Target, an ABM domain-containing protein from Actinomycetes: MAVVRTTRFQVDPEVVDEFLRRRAVMIDTLRQAFPGLVQARLARVDERTWVDTWLWESAEHVQAALGGAATIPAVPAAFELVSDAEAEQAEVVDAR

Starting nanobody: QVQLQESGGGSVQAGGSLKLSCAASGRTLRIFGFGWFRQAPGQDREFVATIFFRRFINYADSVKGRFTISRDNAKNTGYLQMNSLKPEDTAVYYCAAVVRDKDDEKPTDTYWGQGTQVTVSS

The two are predicted to dock like this:
């Protein structure tokens, strides 16, 4: 069963370009290391607030990625530019 | 250099509780988060729980509802409260932390402790 993992967080407007660059490296690295990430979509809510939506093939794929992410330097590098992060995970029940 | 020291491991009977601690040492640290991982003999290391920032918490499905991760920023310490322990929880438990050492020119990185044994008997 596919799942969506949504993260809401803050990024200082002055470092948005650098954050986007680090996020791209993190996603590329995660995709090379772990199967199952279908899509990552980043949306801006306001000047500082962002929502990042990651579609995974299954909850098992998410668990594996969470287990390995701590060993990937690109992950802490992206975290450095983010604050007040919260996440939710939900099962996909309809997609069009 | 950042060093992590786990404590609180030991032996307990099934149904019991233990609380693990992970103290990070260094002069001026910014700690983004803590993680707990475990490894039983002959098995791959398994993710247990992570806490980042104030509320960014994740649990492995096998421990959800029984384990609680927390942190005390004033003490640079992460915690794992383990309740309703089962023999399957027997493993060496490792702490990880994502840290920037402000007195060091190193970038933000993940540091690991040496592990603490948890043994749950029937």
């Amino acid at each position: 069963m596919a799942v969506v993992r949504t993260t809401r967080f803050q990024v200082d407007p002055e470092v948005v370009d650098e954050f986007l660059r680090r996020r791209a490296v993190m996603i590329d690295t995660l995709r090379q290391a772990f199967p199952g990430l279908v899509q990552a979509r980043l949306a801006r809510v306001d000047e500082r607030t962002w929502v990042d939506t990651w579609l995974w093939e299954s909850a098992e794929h998410v668990q594996a990625a969470l287990g390995g992410a701590a060993t990937i330097p690109a992950v802490p590098a992206a975290f450095e530019l983010v604050s007040d992060a919260e996440a939710e995970q939900a099962e996909v029940v309809d997609a069009r | 250099q950042v060093q992590l020291q786990e404590s609180g491991g030991g032996s307990v009977q099934a149904g019991g509780s233990l609380k693990l601690s992970c103290a990070a040492s260094g002069r001026t640290l910014r700690i983004f988060g803590f993680g707990w991982f475990r490894q039983a003999p002959g098995q791959d290391r398994e993710f247990v729980a992570t806490i980042f920032f104030r509320r960014f918490i994740n649990y492995a499905d096998s421990v959800k509802g029984r384990f609680t991760i927390s942190r005390d920023n004033a003490k640079n310490t992460g915690y794992l409260q383990m309740n309703s322990l089962k023999p399957e929880d027997t493993a060496v438990y490792y702490c990880a932390a994502v840290v920037r050492d402000k007195d060091d020119e190193k970038p933000t990185d993940t540091y690991w402790g040496q592990g603490t044994q948890v043994t749950v008997s029937s």

The site combines a helical stretch of the target, including L66, A70, P76, F79 and E80, with neighboring loop and strand residues such as R5, S83, A85 and E86. It offers mostly nonpolar surface, dotted with charges. The nanobody meets it with all three CDR loops and part of its framework.

Residues are numbered sequentially along each chain, without an antibody numbering scheme. All structures and outcomes here are computed, and none has been tested in the lab. Each design modifies the reference, meaning the best design so far, and is compared with it.

## Design 1: F53Y and E105G

Problem: The binder's F53, in CDR2, rests against target F79, V82, S83 and A85, while E105 in CDR3 has no lasting contact. What do F53Y and E105G do together?

Solution: The design is predicted to bind more weakly, and its placement is uncertain. The added hydroxyl may suit that largely nonpolar patch poorly, or glycine may loosen CDR3.

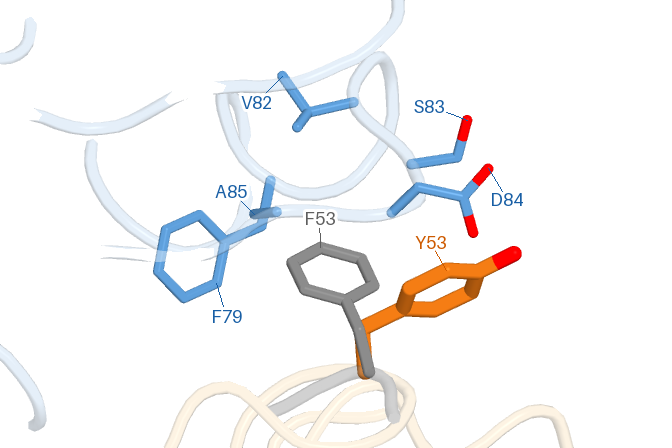
F53Y laid onto the earlier pose near target F79, V82, S83 and A85, with the old side chain gray, the new one orange and target residues blue. In every panel, a dashed line is a polar contact in that particular model; the description keeps to bonds found in a majority of the models.

## Design 2: F32L and I57T

Problem: In CDR1, F32 leans on target E80; I57 in CDR2 makes no regular contact. How do F32L and I57T fare?

Solution: The pair is predicted to bind more tightly and becomes the reference. L32 touches P76 as well as E80, while T57 stays off the target. Binder F52, F56 and D61 gain contacts with target P76, T7 and Q63, respectively. The smaller leucine may let the helix sit closer, though neither change is tested alone.

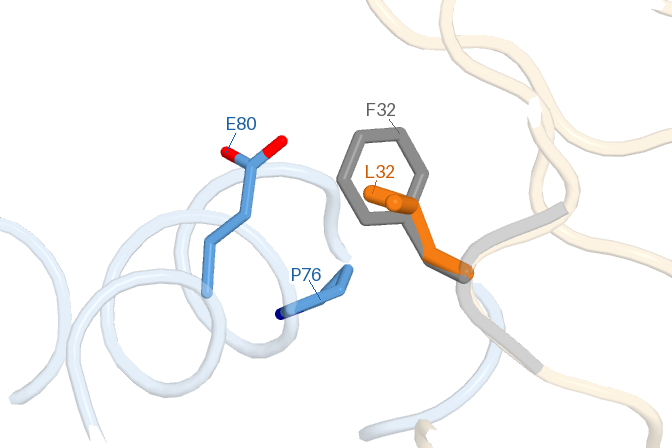
F32L beside target P76 and E80, with the old binder laid onto the new pose.

## Design 3: T50Q and T108V

Problem: T50 in CDR2 only grazes target A70, and T108 in CDR3 lies against P73. What follows from T50Q with T108V?

Solution: Predicted binding is weaker. Q50 now presses on A70, and V108 keeps the P73 contact. Nothing obvious is lost, so the contacts leave this result unexplained.

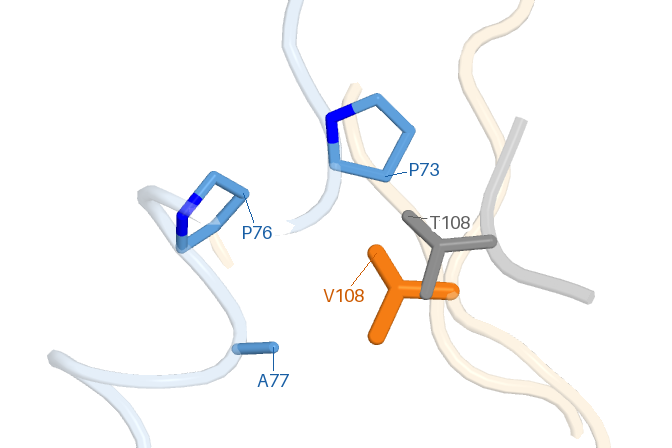
T108V beside target P73, P76 and A77.

## Design 4: F53Y and F56L

Problem: Binder F53 now touches target P76, F79 and E80, and its CDR2 neighbor F56 covers T7, F79, A85, E86 and A87. What happens with F53Y and F56L?

Solution: This design is predicted to bind much more weakly, with no reliable placement. Leucine probably covers less of the patch than a flat ring does, but the tyrosine may contribute too.

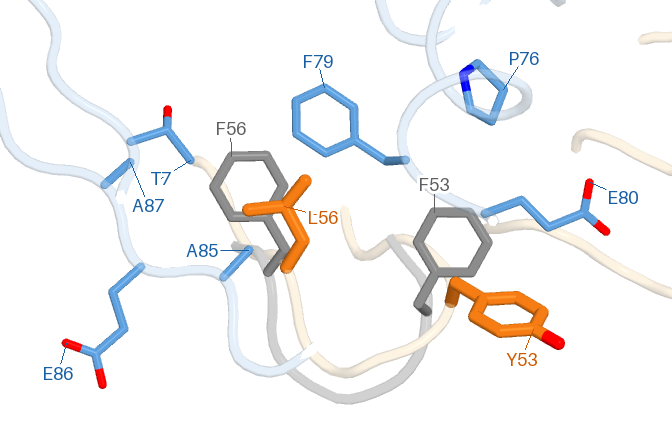
F53Y and F56L among target T7, P76, F79, E80 and A85 to A87.

## Design 5: N58R

Problem: N58 in CDR2 hydrogen-bonds to target R5 and sits against L66. How does N58R change things?

Solution: Expected binding is far weaker, and the binder finds no convincing position. A small, neutral hydrogen-bond partner gives way to a long positive side chain, which likely crowds the spot and repels R5.

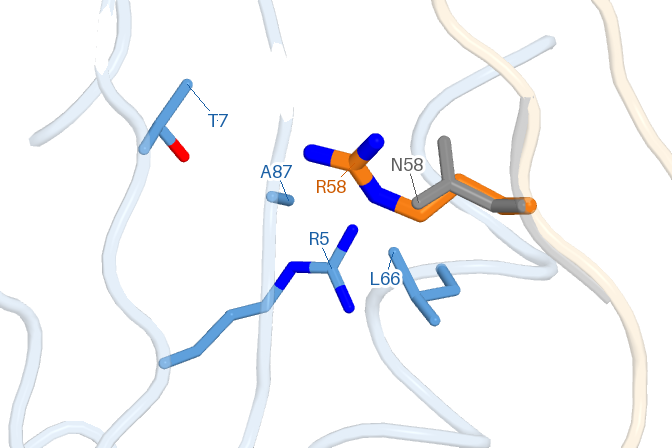
N58R laid onto the earlier pose, near target R5, T7, L66 and A87.

## Design 6: R100L

Problem: R100 in CDR3 forms a salt bridge with target E80, but also lies near the similarly charged R22. What is the net effect of R100L?

Solution: The variant is predicted to bind much more weakly, and its pose is unresolved. Leucine removes both the attraction and the repulsion, which suggests the salt bridge is worth more than the nearby positive charge costs.

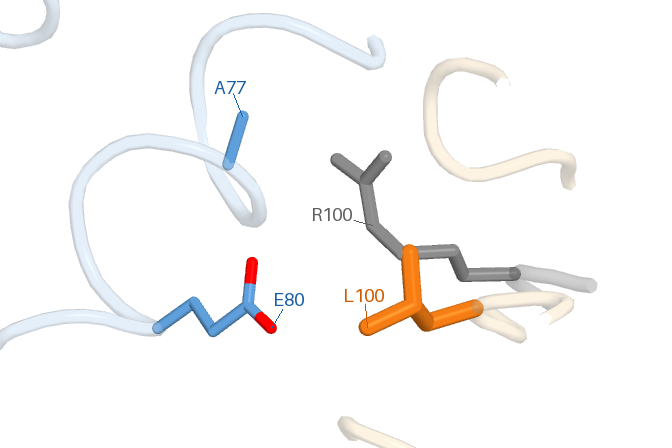
R100L near target A77 and E80.

## Design 7: L32W

Problem: The binder's L32 nestles against target P76 and E80. What does the larger side chain of L32W do?

Solution: It is predicted to bind more weakly. W32 touches P76 and A77 but leaves E80. Binder F56 loses E86, and R100 parts from both R22 and its salt-bridge partner E80. The bulky ring seems to shift the interface enough to break that pairing.

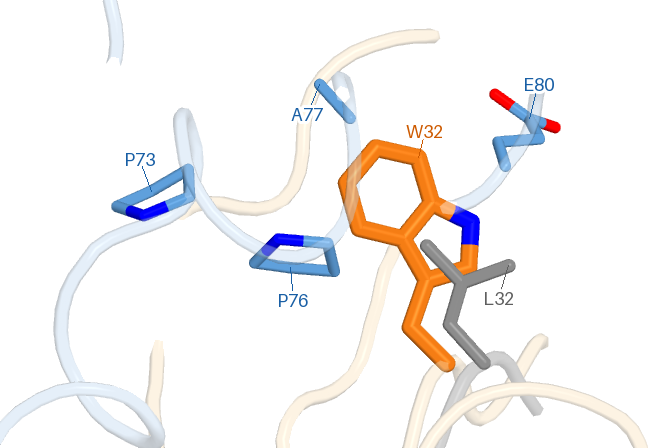
L32W with target P73, P76, A77 and E80.

## Design 8: F52R and F56V

Problem: In CDR2, F52 contacts target A69 and P76, while F56 spans T7, F79 and A85 to A87. Where do F52R and F56V lead?

Solution: Modelled binding weakens. R52 lies against F79, and V56 merely brushes A85. Binder T110 gains a hydrogen bond to the T71 backbone, but F53 loses F79 and E80, and N58 loses L66. Removing both rings probably thins CDR2's packing, though their shares cannot be separated.

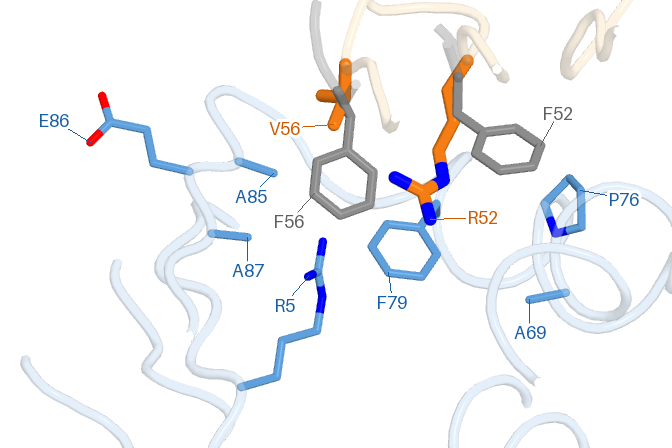
F52R and F56V with target R5, A69, P76, F79 and A85 to A87.

## Design 9: F53L and R100L

Problem: Binder F53 sits on target P76, F79 and E80, and R100 pairs with E80. How does F53L combine with R100L?

Solution: The combination is predicted to bind far more weakly and cannot be placed with confidence. R100L alone has a similar effect, so this says little about leucine at position 53.

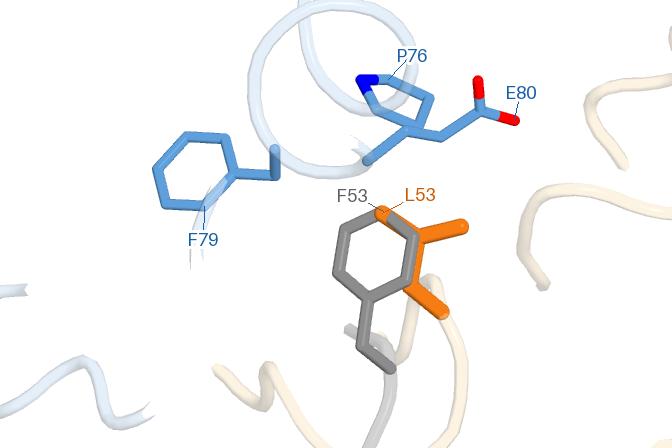
F53L near target P76, F79 and E80.

## Design 10: F56M

Problem: The ring of binder F56 lies across target T7, F79 and A85 to A87. What comes of F56M, which supplies a flexible nonpolar chain?

Solution: Predicted binding becomes much weaker, with no dependable pose. Being hydrophobic is apparently not enough here; the breadth and rigidity of the ring likely matter.

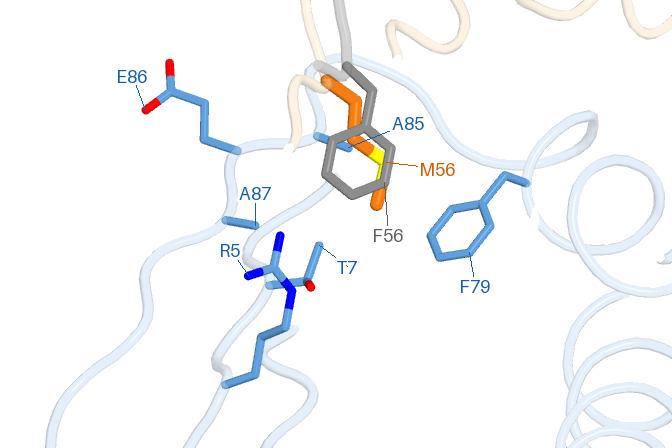
F56M near target R5, T7, F79 and A85 to A87.

## Design 11: L32R and R100H

Problem: Binder L32 touches target P76 and E80, and R100 makes the salt bridge to E80. What if L32R and R100H move the arginine to CDR1?

Solution: The result is predicted to bind much more weakly, and its docking is unclear. Histidine is shorter and mostly uncharged, so it probably cannot hold E80 as arginine does. R32 may also fit poorly against P76.

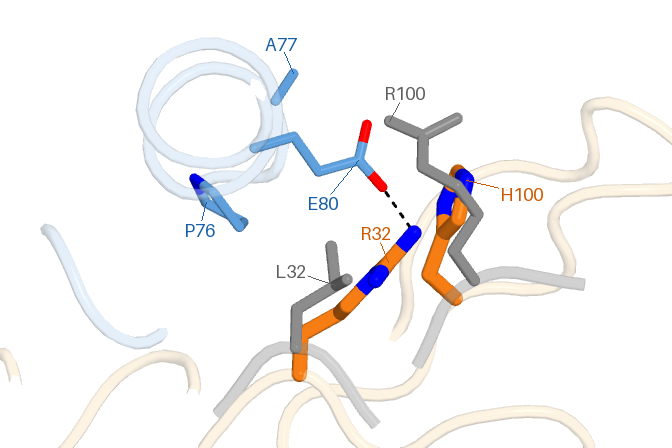
L32R and R100H near target P76, A77 and E80.

## Design 12: F56R

Problem: The patch under binder F56 includes the acidic target residue E86, along with T7, F79, A85 and A87. How does F56R fare there?

Solution: Far weaker binding is predicted, and no clear pose emerges. Any attraction to E86 seems unable to replace the ring's packing, and target R5 nearby may repel the new charge.

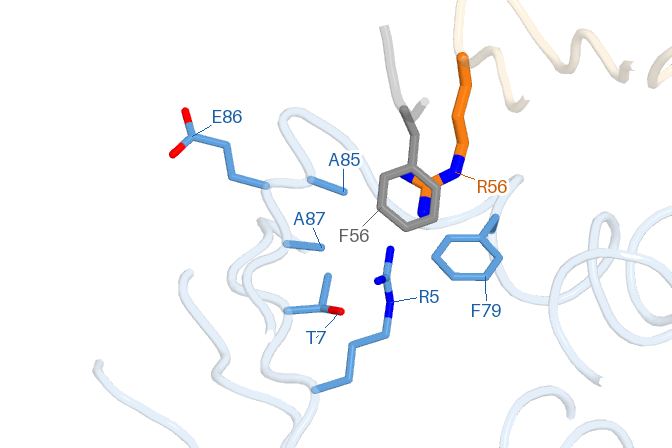
F56R near target R5, T7, F79 and A85 to A87.

## Design 13: T28G

Problem: T28 in CDR1 has no persistent contact with the target. What does T28G do?

Solution: This design is predicted to bind much more tightly and becomes the reference. G28 makes no contact either, but the interface rearranges. Binder L32 gains A77, F52 gains F79, and R54 hydrogen-bonds to the E80 backbone. Meanwhile F53 leaves F79 and E80, and F56 leaves T7. Glycine allows backbone angles that threonine resists, which may help the loops settle.

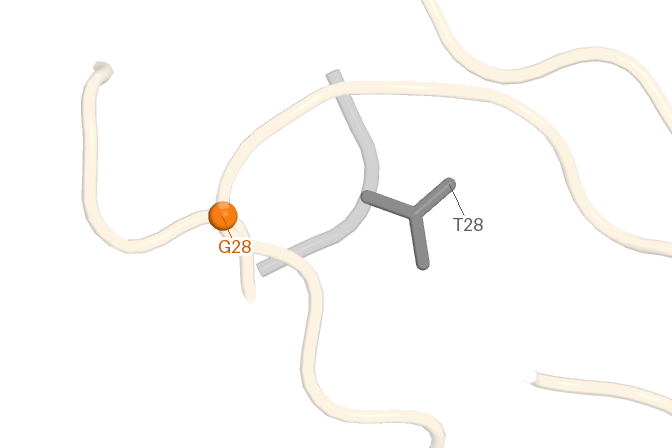
T28G, with the old binder laid onto the new pose and no target residue close enough to draw.

## Design 14: R54K

Problem: R54 in CDR2 now hydrogen-bonds to the backbone of target E80 and rests on S83. What happens with R54K, which keeps the charge?

Solution: Binding is predicted to be much weaker. K54 holds no lasting contact. Binder F52 trades F79 for A70, V98 loses T71, and T108 loses P73. Arginine's reach and flat, hydrogen-bonding tip appear to matter beyond its charge.

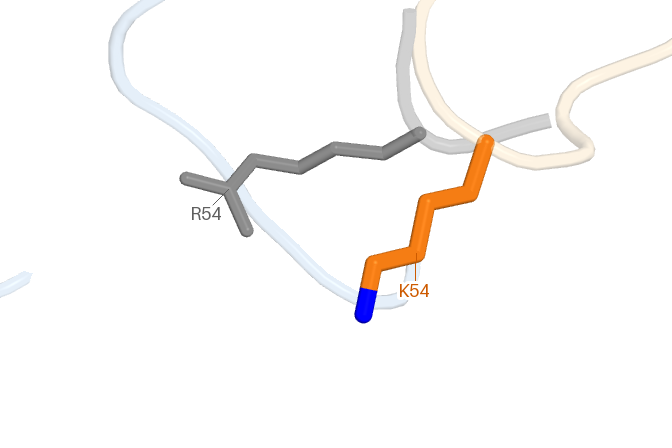
R54K, with the old binder laid onto the new pose and no target residue near enough to show.

## Design 15: T108P

Problem: Binder T108 lies against target P73. How does T108P, which constrains the CDR3 backbone, affect the design?

Solution: It is predicted to bind far more weakly. P108 touches both P73 and A77, binder F52 gains A69, and F53 regains F79 and E80. However, L32 loses A77, T50 loses A70, and F52 loses V75. Proline may push the binder toward its earlier seating; the lost hydroxyl could also matter.

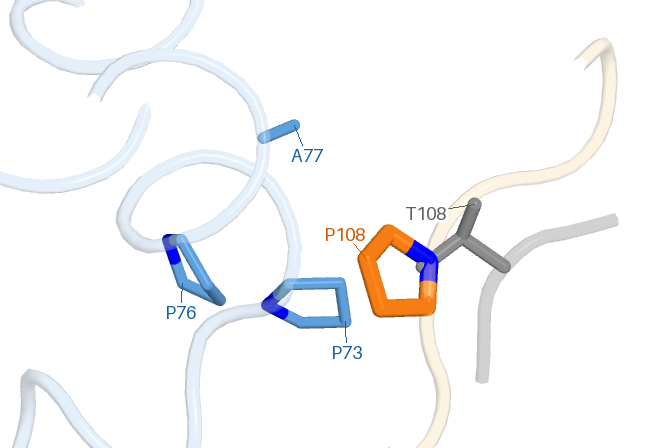
T108P beside target P73, P76 and A77.

## Design 16: T50L and F52M

Problem: In this reference, binder T50 contacts target A70, and F52 covers V75, P76 and F79. What do T50L and F52M bring?

Solution: Computed binding is much weaker, with the binder's position in doubt. Leucine may crowd A70, or methionine may fill the ring's place poorly; either could be responsible.

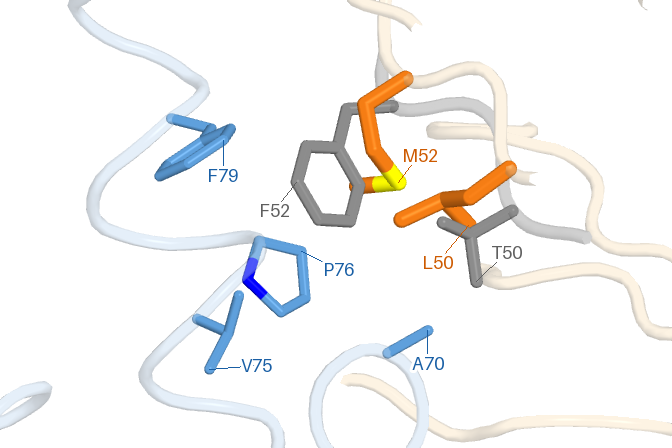
T50L and F52M near target A70, V75, P76 and F79.

## Design 17: F56L

Problem: Binder F56 still rests on target F79 and A85 to A87. What does F56L do by itself?

Solution: The variant is predicted to bind much more weakly and lacks a trustworthy pose. This isolates a change previously paired with F53Y, and again suggests that the patch needs the ring's broad face.

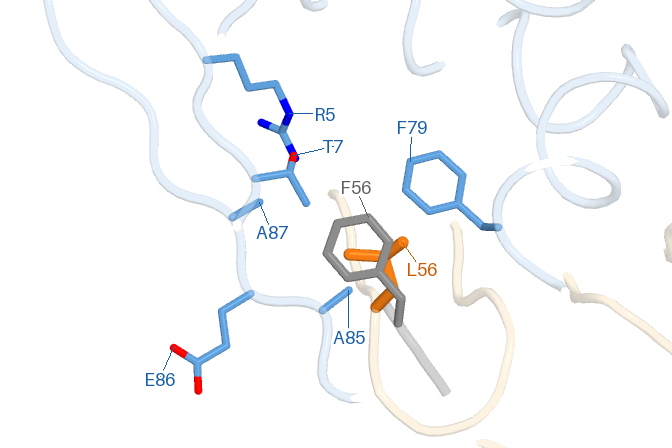
F56L near target R5, T7, F79 and A85 to A87.

## Design 18: R55G

Problem: R55 in CDR2 forms a salt bridge with target E86 in the starting design, but has no stable contact in the reference. What is the effect of R55G?

Solution: The design is predicted to bind more tightly and becomes the reference. G55 also stays clear of the target, so contacts offer no explanation. Glycine may ease the turn between R54 and F56.

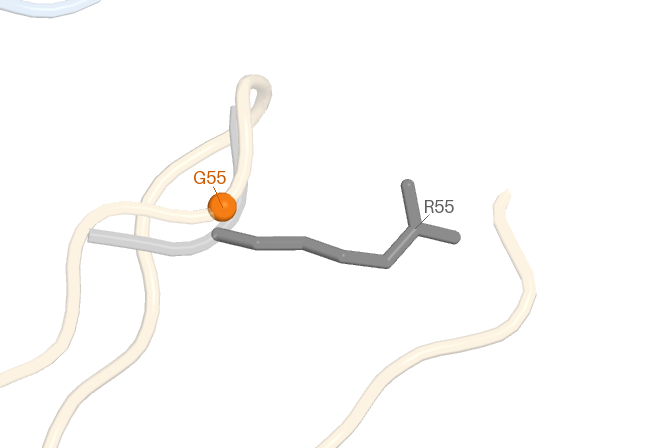
R55G, with no target residue close enough to draw.

## What the target wants

Design 18 is the best overall, carrying T28G, F32L, R55G and I57T. It is predicted to bind much more tightly than the start, with a confidently modelled interface.

Final nanobody: QVQLQESGGGSVQAGGSLKLSCAASGRGLRILGFGWFRQAPGQDREFVATIFFRGFTNYADSVKGRFTISRDNAKNTGYLQMNSLKPEDTAVYYCAAVVRDKDDEKPTDTYWGQGTQVTVSS

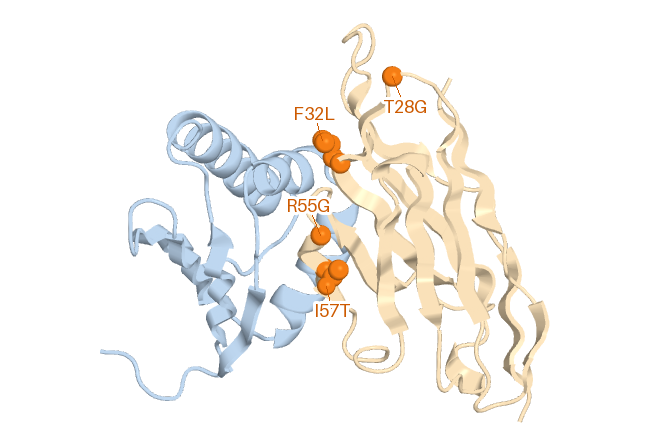
The whole final complex, with the target pale blue, the binder pale orange and side chains that differ from the start as orange spheres.

The predictions favor nonpolar packing along the target's helical stretch. Framework F37 and F47 cover the area around G67 and A70, while V98, T108 and W112 meet the run from T71 to P76. Binder position 32 does best with a medium-sized leucine against P76, A77 and E80. Position 56 favors phenylalanine across F79 and A85 to A87. F52 and T50 also look worth keeping, though they are only changed alongside other residues.

The favored polar partners are specific. Target E80 takes salt bridges from binder R100 and R30, plus a backbone hydrogen bond from R54, while target R5 pairs with the neutral N58. Away from direct contact, glycine is favored at binder positions 28 and 55.

The predictions argue against replacing the ring at 56 with an aliphatic or charged side chain, giving up arginine at 54 or 100, or introducing tryptophan at 32, proline at 108, or a positive charge at 58, facing target R5.